Q: The target is the cyanobacterial Gsl2998 protein, or possibly one domain of it: MATIHFEAEGTTAYVMDGTILRDAMLEKRIDLYKGMAKVLNCGGVGQCGTCIVDILSGIEHCSERTPVEDQKLRKKPATYRLACQTLVNGEVRVRSKP

The starting binder is an antibody Fv: VH: QVQLQESGAELVRPGASVKLSCKASGYDITLYYMNWVKQRPGQGLEWIGNILALLGTLNYNQKFKDKATLTVDKSSNTAYIQLSSPTSEDSAVYYCTRDDEEGDYWGQGTTLTVSA VL: DIQLTQSPALMSASPGEKVTMTCSASSSVDEVYWYQQKPRSSPKPWIYLTSNLASGVPARFSGSGSGTSYSLTISSMEAEDAATYYCQQGDASYSTFGGGTKLELK

Here is the predicted structure of the unmutated complex.
Amino acid sequence: MATIHFEAEGTTAYVMDGTILRDAMLEKRIDLYKGMAKVLNCGGVGQCGTCIVDILSGIEHCSERTPVEDQKLRKKPATYRLACQTLVNGEVRVRSKP
Amino acid sequence: QVQLQESGAELVRPGASVKLSCKASGYDITLYYMNWVKQRPGQGLEWIGNILALLGTLNYNQKFKDKATLTVDKSSNTAYIQLSSPTSEDSAVYYCTRDDEEGDYWGQGTTLTVSA
Amino acid sequence: DIQLTQSPALMSASPGEKVTMTCSASSSVDEVYWYQQKPRSSPKPWIYLTSNLASGVPARFSGSGSGTSYSLTISSMEAEDAATYYCQQGDASYSTFGGGTKLELK
Repeated sequence: MATIHFEAEGTTAYVMDGTILRDAMLEKRIDLYKGMAKVLNCGGVGQCGTCIVDILSGIEHCSERTPVEDQKLRKKPATYRLACQTLVNGEVRVRSKP
Repeated sequence: QVQLQESGAELVRPGASVKLSCKASGYDITLYYMNWVKQRPGQGLEWIGNILALLGTLNYNQKFKDKATLTVDKSSNTAYIQLSSPTSEDSAVYYCTRDDEEGDYWGQGTTLTVSA
Repeated sequence: DIQLTQSPALMSASPGEKVTMTCSASSSVDEVYWYQQKPRSSPKPWIYLTSNLASGVPARFSGSGSGTSYSLTISSMEAEDAATYYCQQGDASYSTFGGGTKLELK
């Protein structure tokens, strides 16, 4: 069981361990819908340069950063992830669109 | 504002291990990659490696993996490069740099001279 | 590993001349970065993400390119532009610099 706290929205998702963070965010209608025209081309299939989140706590419960994340996030803080590349396996607190 | 202040020039004998420092101010050193770059006199730039201390990530150019050891001390907000068994080939200016989207931050460089 | 080859290694230009130097990658890269270095000084970020001028860089500079071929152009040479220019590419796990182009005032 993984628990995802969405800082800005003040809501919580309860999901299975190994859930893709982007999928949990879409199910909860988190912030990605504010930029729907920008996100619709992404489709969640690997063009995820736009799905940046900040892991405020529980980074140890996230999967390791992928090569794509290393490339796209090299110049951003170490707590930033791509939601489509992040599996959650415990309690985390996230901020969308940091 | 972000500043990187490197340690002063060093003169060492061959084989005497040396440790150079890079003190960061204006940000938490553990949150961004810190890179080290070597430049021999009159020559170009060589990337040595980097460290992302928050995640414990270390990357080395294979040429330097048995020469250089990169560390960070969070309490002093300082990055270090240690050079093992220095030779005259290690005489160079060593720069620390922090990645940034619109322009990296660079230290002033530390000159290391390894006298024969 | 991706190698960056800068050409020419050395060039001269008179004030007012257009200057173009190149950076060729051994395989396709997404972006390159350019640095200016003067004697006894650290490299300065000059152009980021192929075409964007770093803060304080004069508008006479421009960058362009894609894939394996990139360039830095000075529309009209000025004396202060005499320096060595380096290109760079890489991701978090590995980064490389070109060998540099030394630009001299003629």

Where do they meet?

A: At a lysine- and arginine-rich stretch of helix and loop, roughly target R65 to A78. Binder residues are marked HC (heavy chain) or LC (light chain), numbered sequentially along each; unmarked residues are the target's. All structures, and all gains or losses in binding, are computed rather than measured. Each variant is compared with the parent, the best design so far.

Q: LC Y33 rests against K75. What's the likely effect of Y to G at position 33?

A: Likely a gain in binding, making this the parent. Glycine makes no lasting contact, and K75 trades its salt bridge with HC D104 for packing with HC E101. Removing the ring may let the lysine settle more comfortably.

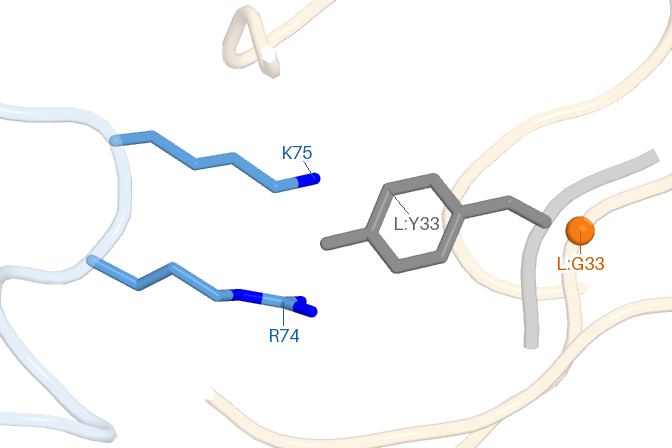
Y to G at LC position 33 beside target R74 and K75, with the old side chain gray, the new orange and the target blue. Here and below, any dashes link polar atoms that lie close in one sampled model; only those that persist from model to model count as bonds in the text.

Q: HC D99 now pairs with R74 and touches K75. Does binding get worse or better with D to E at position 99?

A: Better, most likely, so it is kept. Both contacts persist, and HC L31 now meets P77. The extra methylene may let the acid reach R74 with less strain.

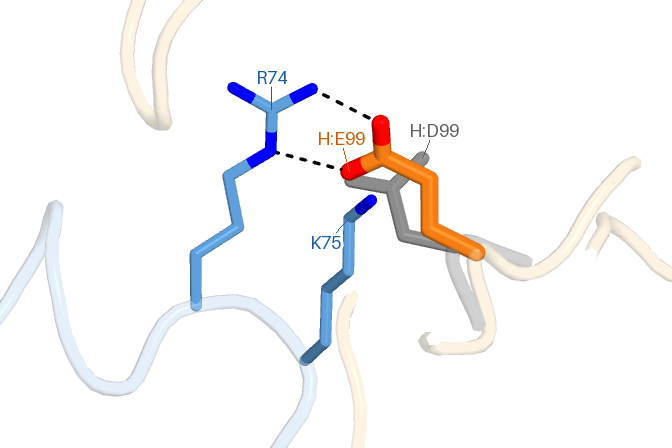
D to E at HC position 99, with target R74 and K75.

Q: HC D100 grazes K75, LC G90's backbone hydrogen-bonds to R74, and LC D91 brushes Q71 and R74. Should D to A at HC position 100, G to F at LC 90 and D to G at LC 91 be considered a gain-of-binding variant?

A: Yes, it is predicted to gain, and all three carry forward. LC F90's backbone bonds to Q71 instead, LC E31 pairs with K75, and the other two positions stay marginal. Shedding underused acids may help, but no substitution can be credited alone.

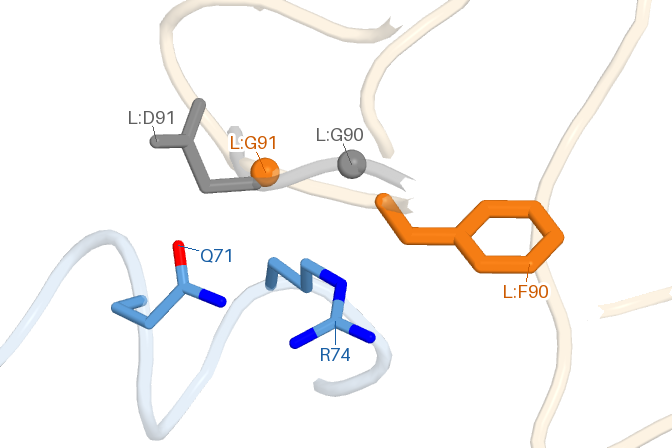
G to F at LC position 90 and D to G at 91, with target Q71 and R74.

Q: HC N50 and HC T57 have no stable contacts. Do N to W at position 50 and T to R at 57 make the binder stickier?

A: Yes, predicted stickier, and this becomes the parent. HC W50 lies against D70, while HC R57 salt-bridges D70 and hydrogen-bonds to R65's backbone. HC Y33 gains hydrogen bonds to both. A few contacts elsewhere lapse, but the longer side chains together seem to build a network around D70.

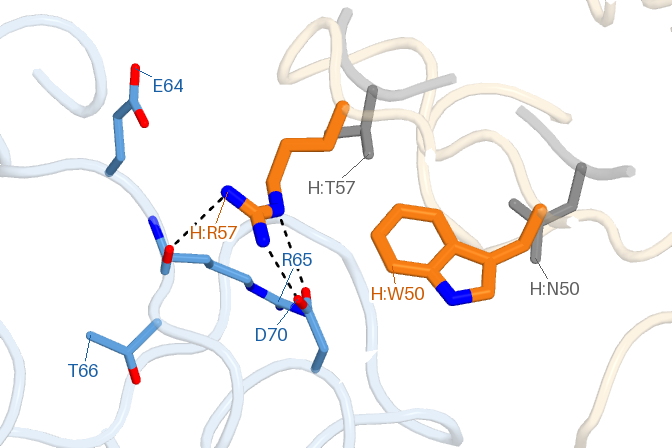
N to W at HC position 50 and T to R at 57, with target E64, R65, T66 and D70.

Q: LC F90 now leans on R74, its backbone still bonded to Q71. What's the likely effect of F to Y at position 90?

A: Likely no real change, so the parent stays. Both contacts survive, and the added hydroxyl apparently finds no partner.

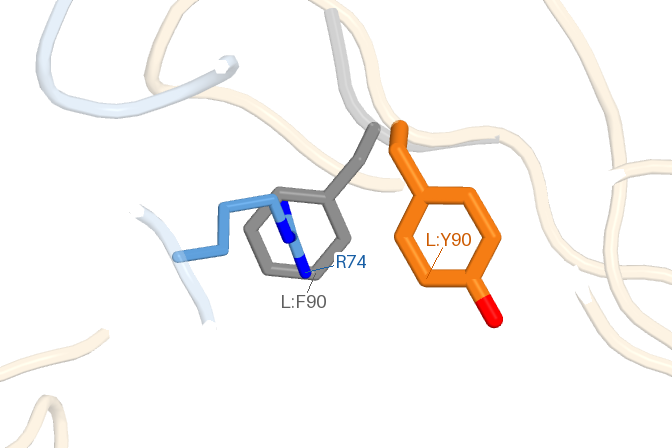
F to Y at LC position 90, with target R74.

Q: HC W50 sits against D70, and HC L54 against A78. Is binding worse or better with W to L at position 50 and L to V at 54?

A: Much worse, most likely, and both are dropped. The smaller side chains scarcely reach the target, and HC Y33 loses both hydrogen bonds, despite new contacts at K75. Tryptophan may brace that tyrosine, though the valine could share the blame.

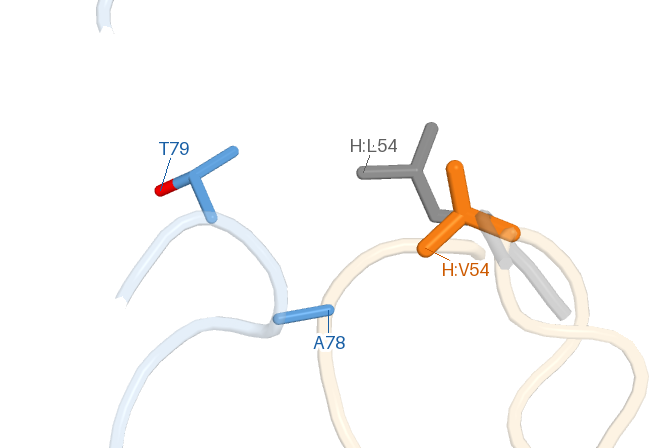
L to V at HC position 54, with target A78 and T79.

Q: LC Y48, in the framework, only skims K75. Is Y to S at position 48 a gain-of-binding substitution?

A: No, predicted binding is neutral, and it isn't kept. Serine is equally peripheral, suggesting the ring contributes little. LC S93 slips off P67 without evident cost.

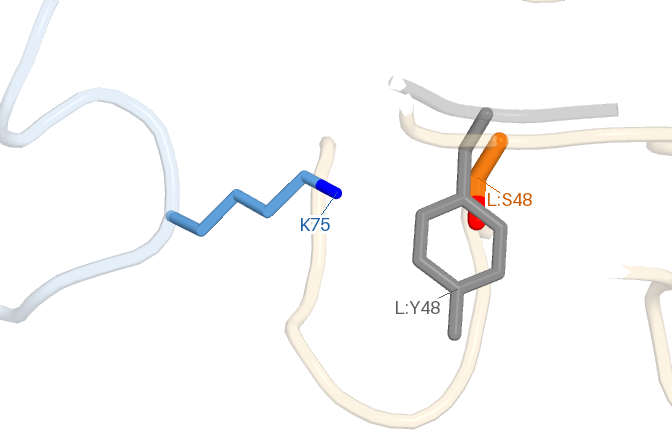
Y to S at LC position 48, with target K75.

Q: HC Y33 bonds to R65 and D70 and packs with D70 and R74. LC F90 holds Q71 and R74, while LC S93 touches P67 and bonds to D70. Do Y to E at HC position 33, F to Y at LC 90 and S to Y at LC 93 make it stickier?

A: No, predicted less sticky, so the parent stands. The hydrogen bonds from HC 33 and LC 93 vanish, and the glutamate puts negative charge beside D70. Since LC Y90 is neutral alone, suspicion falls on the other two.

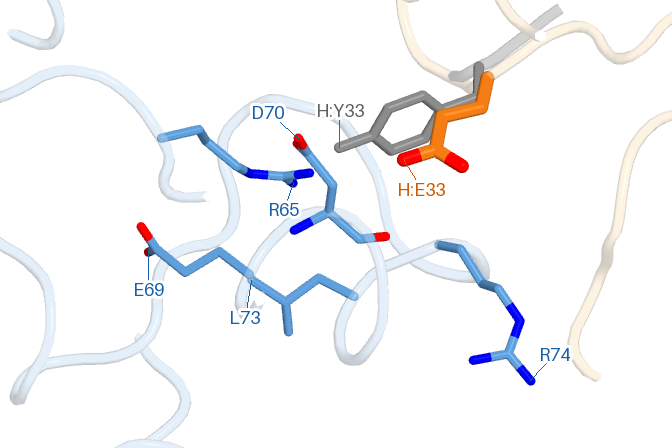
Y to E at HC position 33, with target R65, E69, D70, L73 and R74.

Q: HC L52 nestles against R65 and A78, and LC S93 contacts P67 and D70. What's the likely effect of L to F at HC position 52 with S to T at LC 93?

A: Likely a large loss, and neither is kept. Phenylalanine retains leucine's partners, but HC L54 leaves A78 and HC L55 leaves I59, perhaps displaced by the ring. The threonine also lacks the bond to D70.

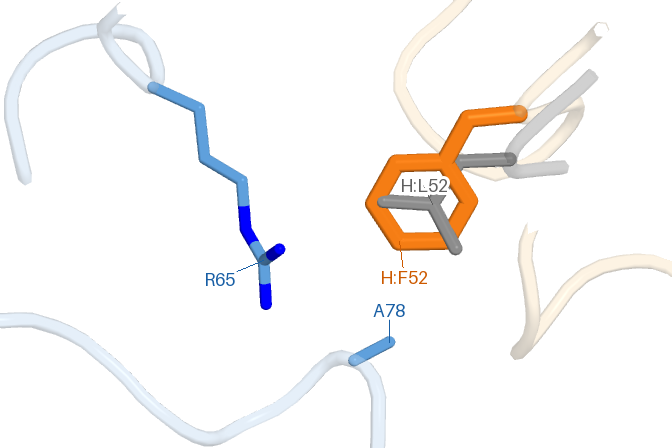
L to F at HC position 52, with target R65 and A78.

Q: LC D30 hydrogen-bonds to Q71 and salt-bridges K72, while LC Y48 skims K75. Is binding worse or better with D to G at position 30 and Y to S at 48?

A: Most likely neither, so the parent remains. Glycine gives up both interactions, and serine stays peripheral. Those polar contacts may be worth little because water competes for them.

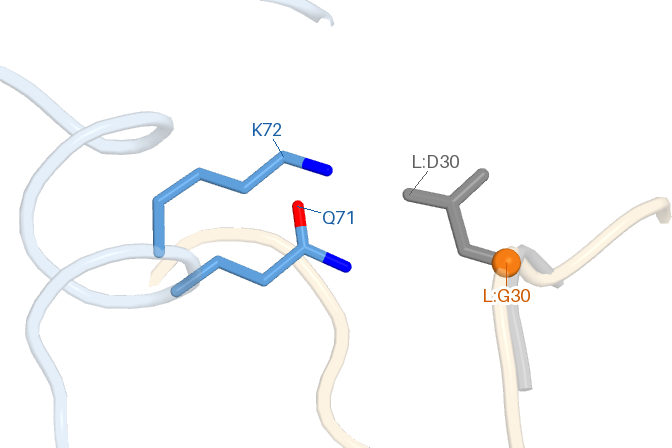
D to G at LC position 30, with target Q71 and K72.

Q: Back to HC L52, against R65 and A78. Should L to W at position 52, alone, be considered a gain?

A: No, it loses heavily in predicted binding and is discarded. Tryptophan touches the same residues, but HC L55 comes off A78 and HC R57 stops packing on R65. The bulk probably pushes its neighbors out of place.

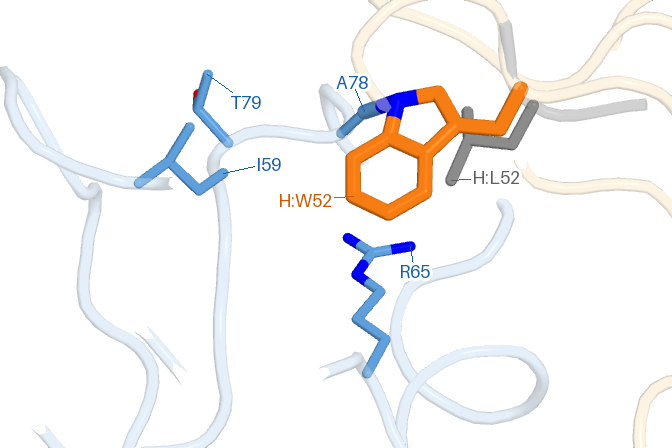
L to W at HC position 52, with target I59, R65, A78 and T79.

Q: HC Y32 lies along K75, K76 and P77, HC W50 meets D70, and HC A100 grazes K75. Do Y to W at position 32, W to H at 50 and A to G at 100 make it stickier?

A: No, less sticky by prediction, so the parent holds. Positions 32 and 100 keep their contacts, but histidine makes no steady one, and HC Y33 again loses its hydrogen bonds. That echoes leucine at 50, though neither variant isolates the position.

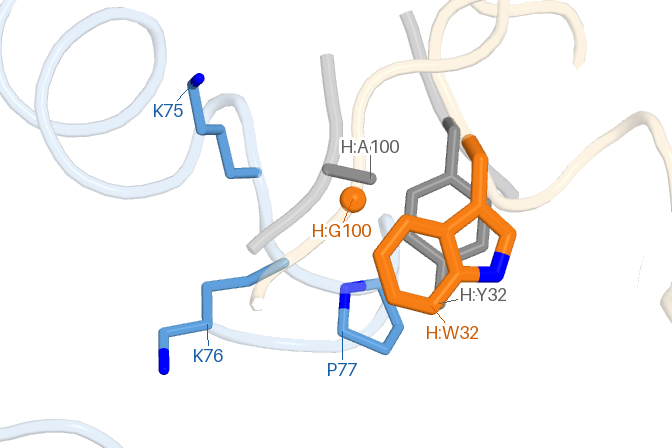
Y to W at HC position 32 and A to G at 100, with target K75, K76 and P77.

Q: HC L54 touches A78, LC G91 brushes Q71, and LC S93 contacts P67 and D70. What's the likely effect of L to K at HC position 54, G to F at LC 91 and S to D at LC 93?

A: Likely no real change, and none is adopted. Lysine still reaches A78, and phenylalanine stays marginal. The aspartate sits near like-charged D70, while backbone bonding to Q71 passes from LC F90 to LC A92. Small gains and losses may cancel.

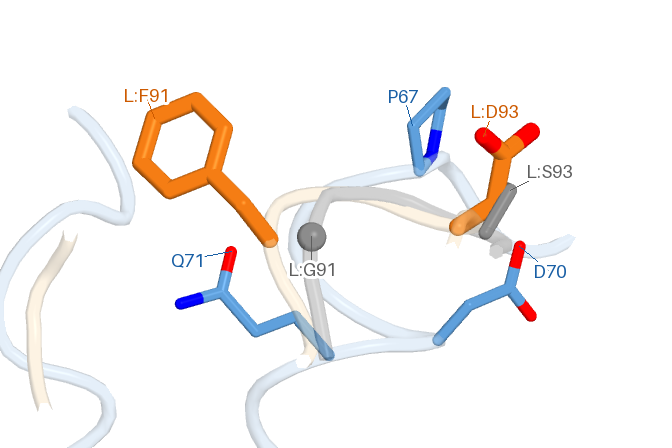
G to F at LC position 91 and S to D at 93, with target P67, D70 and Q71.

Q: With HC L52 on R65 and A78, and LC G91 brushing Q71, is binding worse or better with L to F at HC position 52 and G to T at LC 91?

A: Worse, most likely, leaving the parent in place. Threonine stays marginal and phenylalanine keeps both partners, but HC L55 loses I59 and A78. Crowding is again plausible, and new salt bridges to K75 don't compensate.

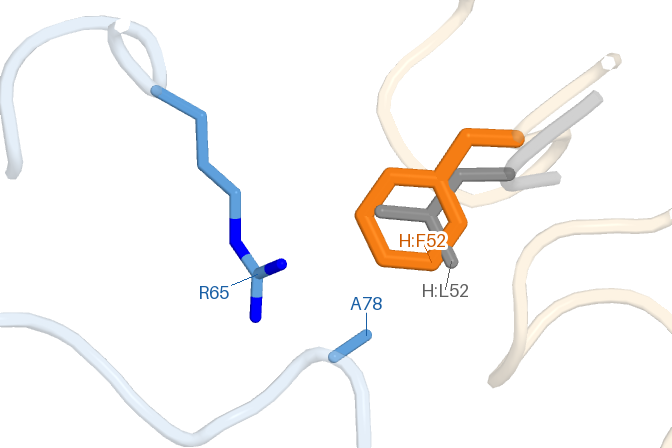
L to F at HC position 52, with target R65 and A78.

Q: HC R57 grips R65 and D70, LC F90 holds Q71 and R74, and LC S93 contacts P67 and D70. Is R to H at HC position 57, with F to D at LC 90 and S to V at LC 93, a gain-of-binding variant?

A: No, it is predicted to lose binding and is set aside. Histidine keeps only a hydrogen bond to D70, aspartate hardly reaches R74, and valine touches just P67. Salt bridges from LC D30 and LC E31 also disappear. Any of these losses could matter.

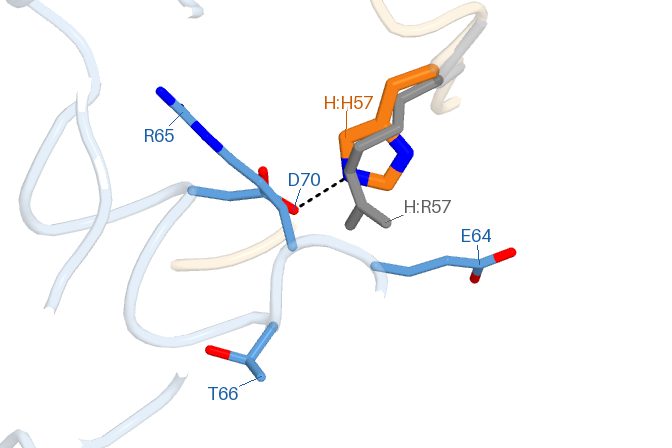
R to H at HC position 57, with target E64, R65, T66 and D70.

Q: Which design is best overall?

A: The parent that gains HC W50 and HC R57, which also carries HC E99, HC A100, LC G33, LC F90 and LC G91. Its modelled interface is confident, and its predicted binding is far better than at the start.

Its sequence is: VH: QVQLQESGAELVRPGASVKLSCKASGYDITLYYMNWVKQRPGQGLEWIGWILALLGRLNYNQKFKDKATLTVDKSSNTAYIQLSSPTSEDSAVYYCTREAEEGDYWGQGTTLTVSA VL: DIQLTQSPALMSASPGEKVTMTCSASSSVDEVGWYQQKPRSSPKPWIYLTSNLASGVPARFSGSGSGTSYSLTISSMEAEDAATYYCQQFGASYSTFGGGTKLELK

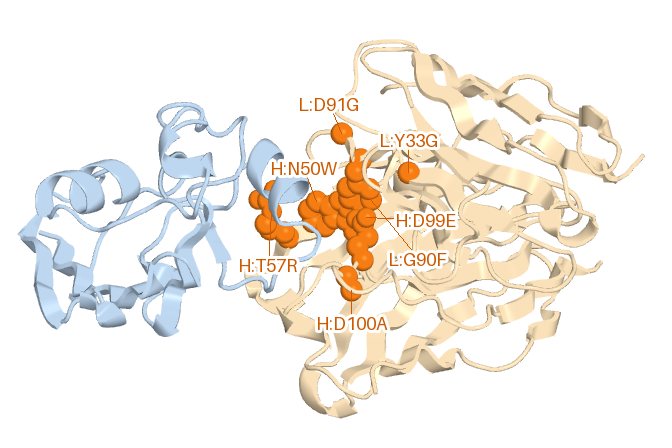
The final complex, target pale blue and binder pale orange, with side chains that differ from the start as orange spheres.

Q: What does this target want from a binder?

A: The predictions favor a network around R65 and D70: hydrogen-bonding tyrosine at HC 33, a large aromatic at HC 50 and arginine at HC 57, though these are never varied singly. Near A78, they favor leucine at HC 52, leaving room for HC L54 and HC L55. R74 suits glutamate at HC 99 and an aromatic at LC 90. Along K75 to P77, the best design has HC Y32 and HC E101, with tiny glycine at LC 33.

They disfavor rings at HC 52 and, less certainly, smaller residues at HC 50 or an acid at HC 33. LC 30 and LC 48 look tolerant. Extra salt bridges are no guarantee: the one from HC D104 to K75 reappears only in variants predicted to bind worse.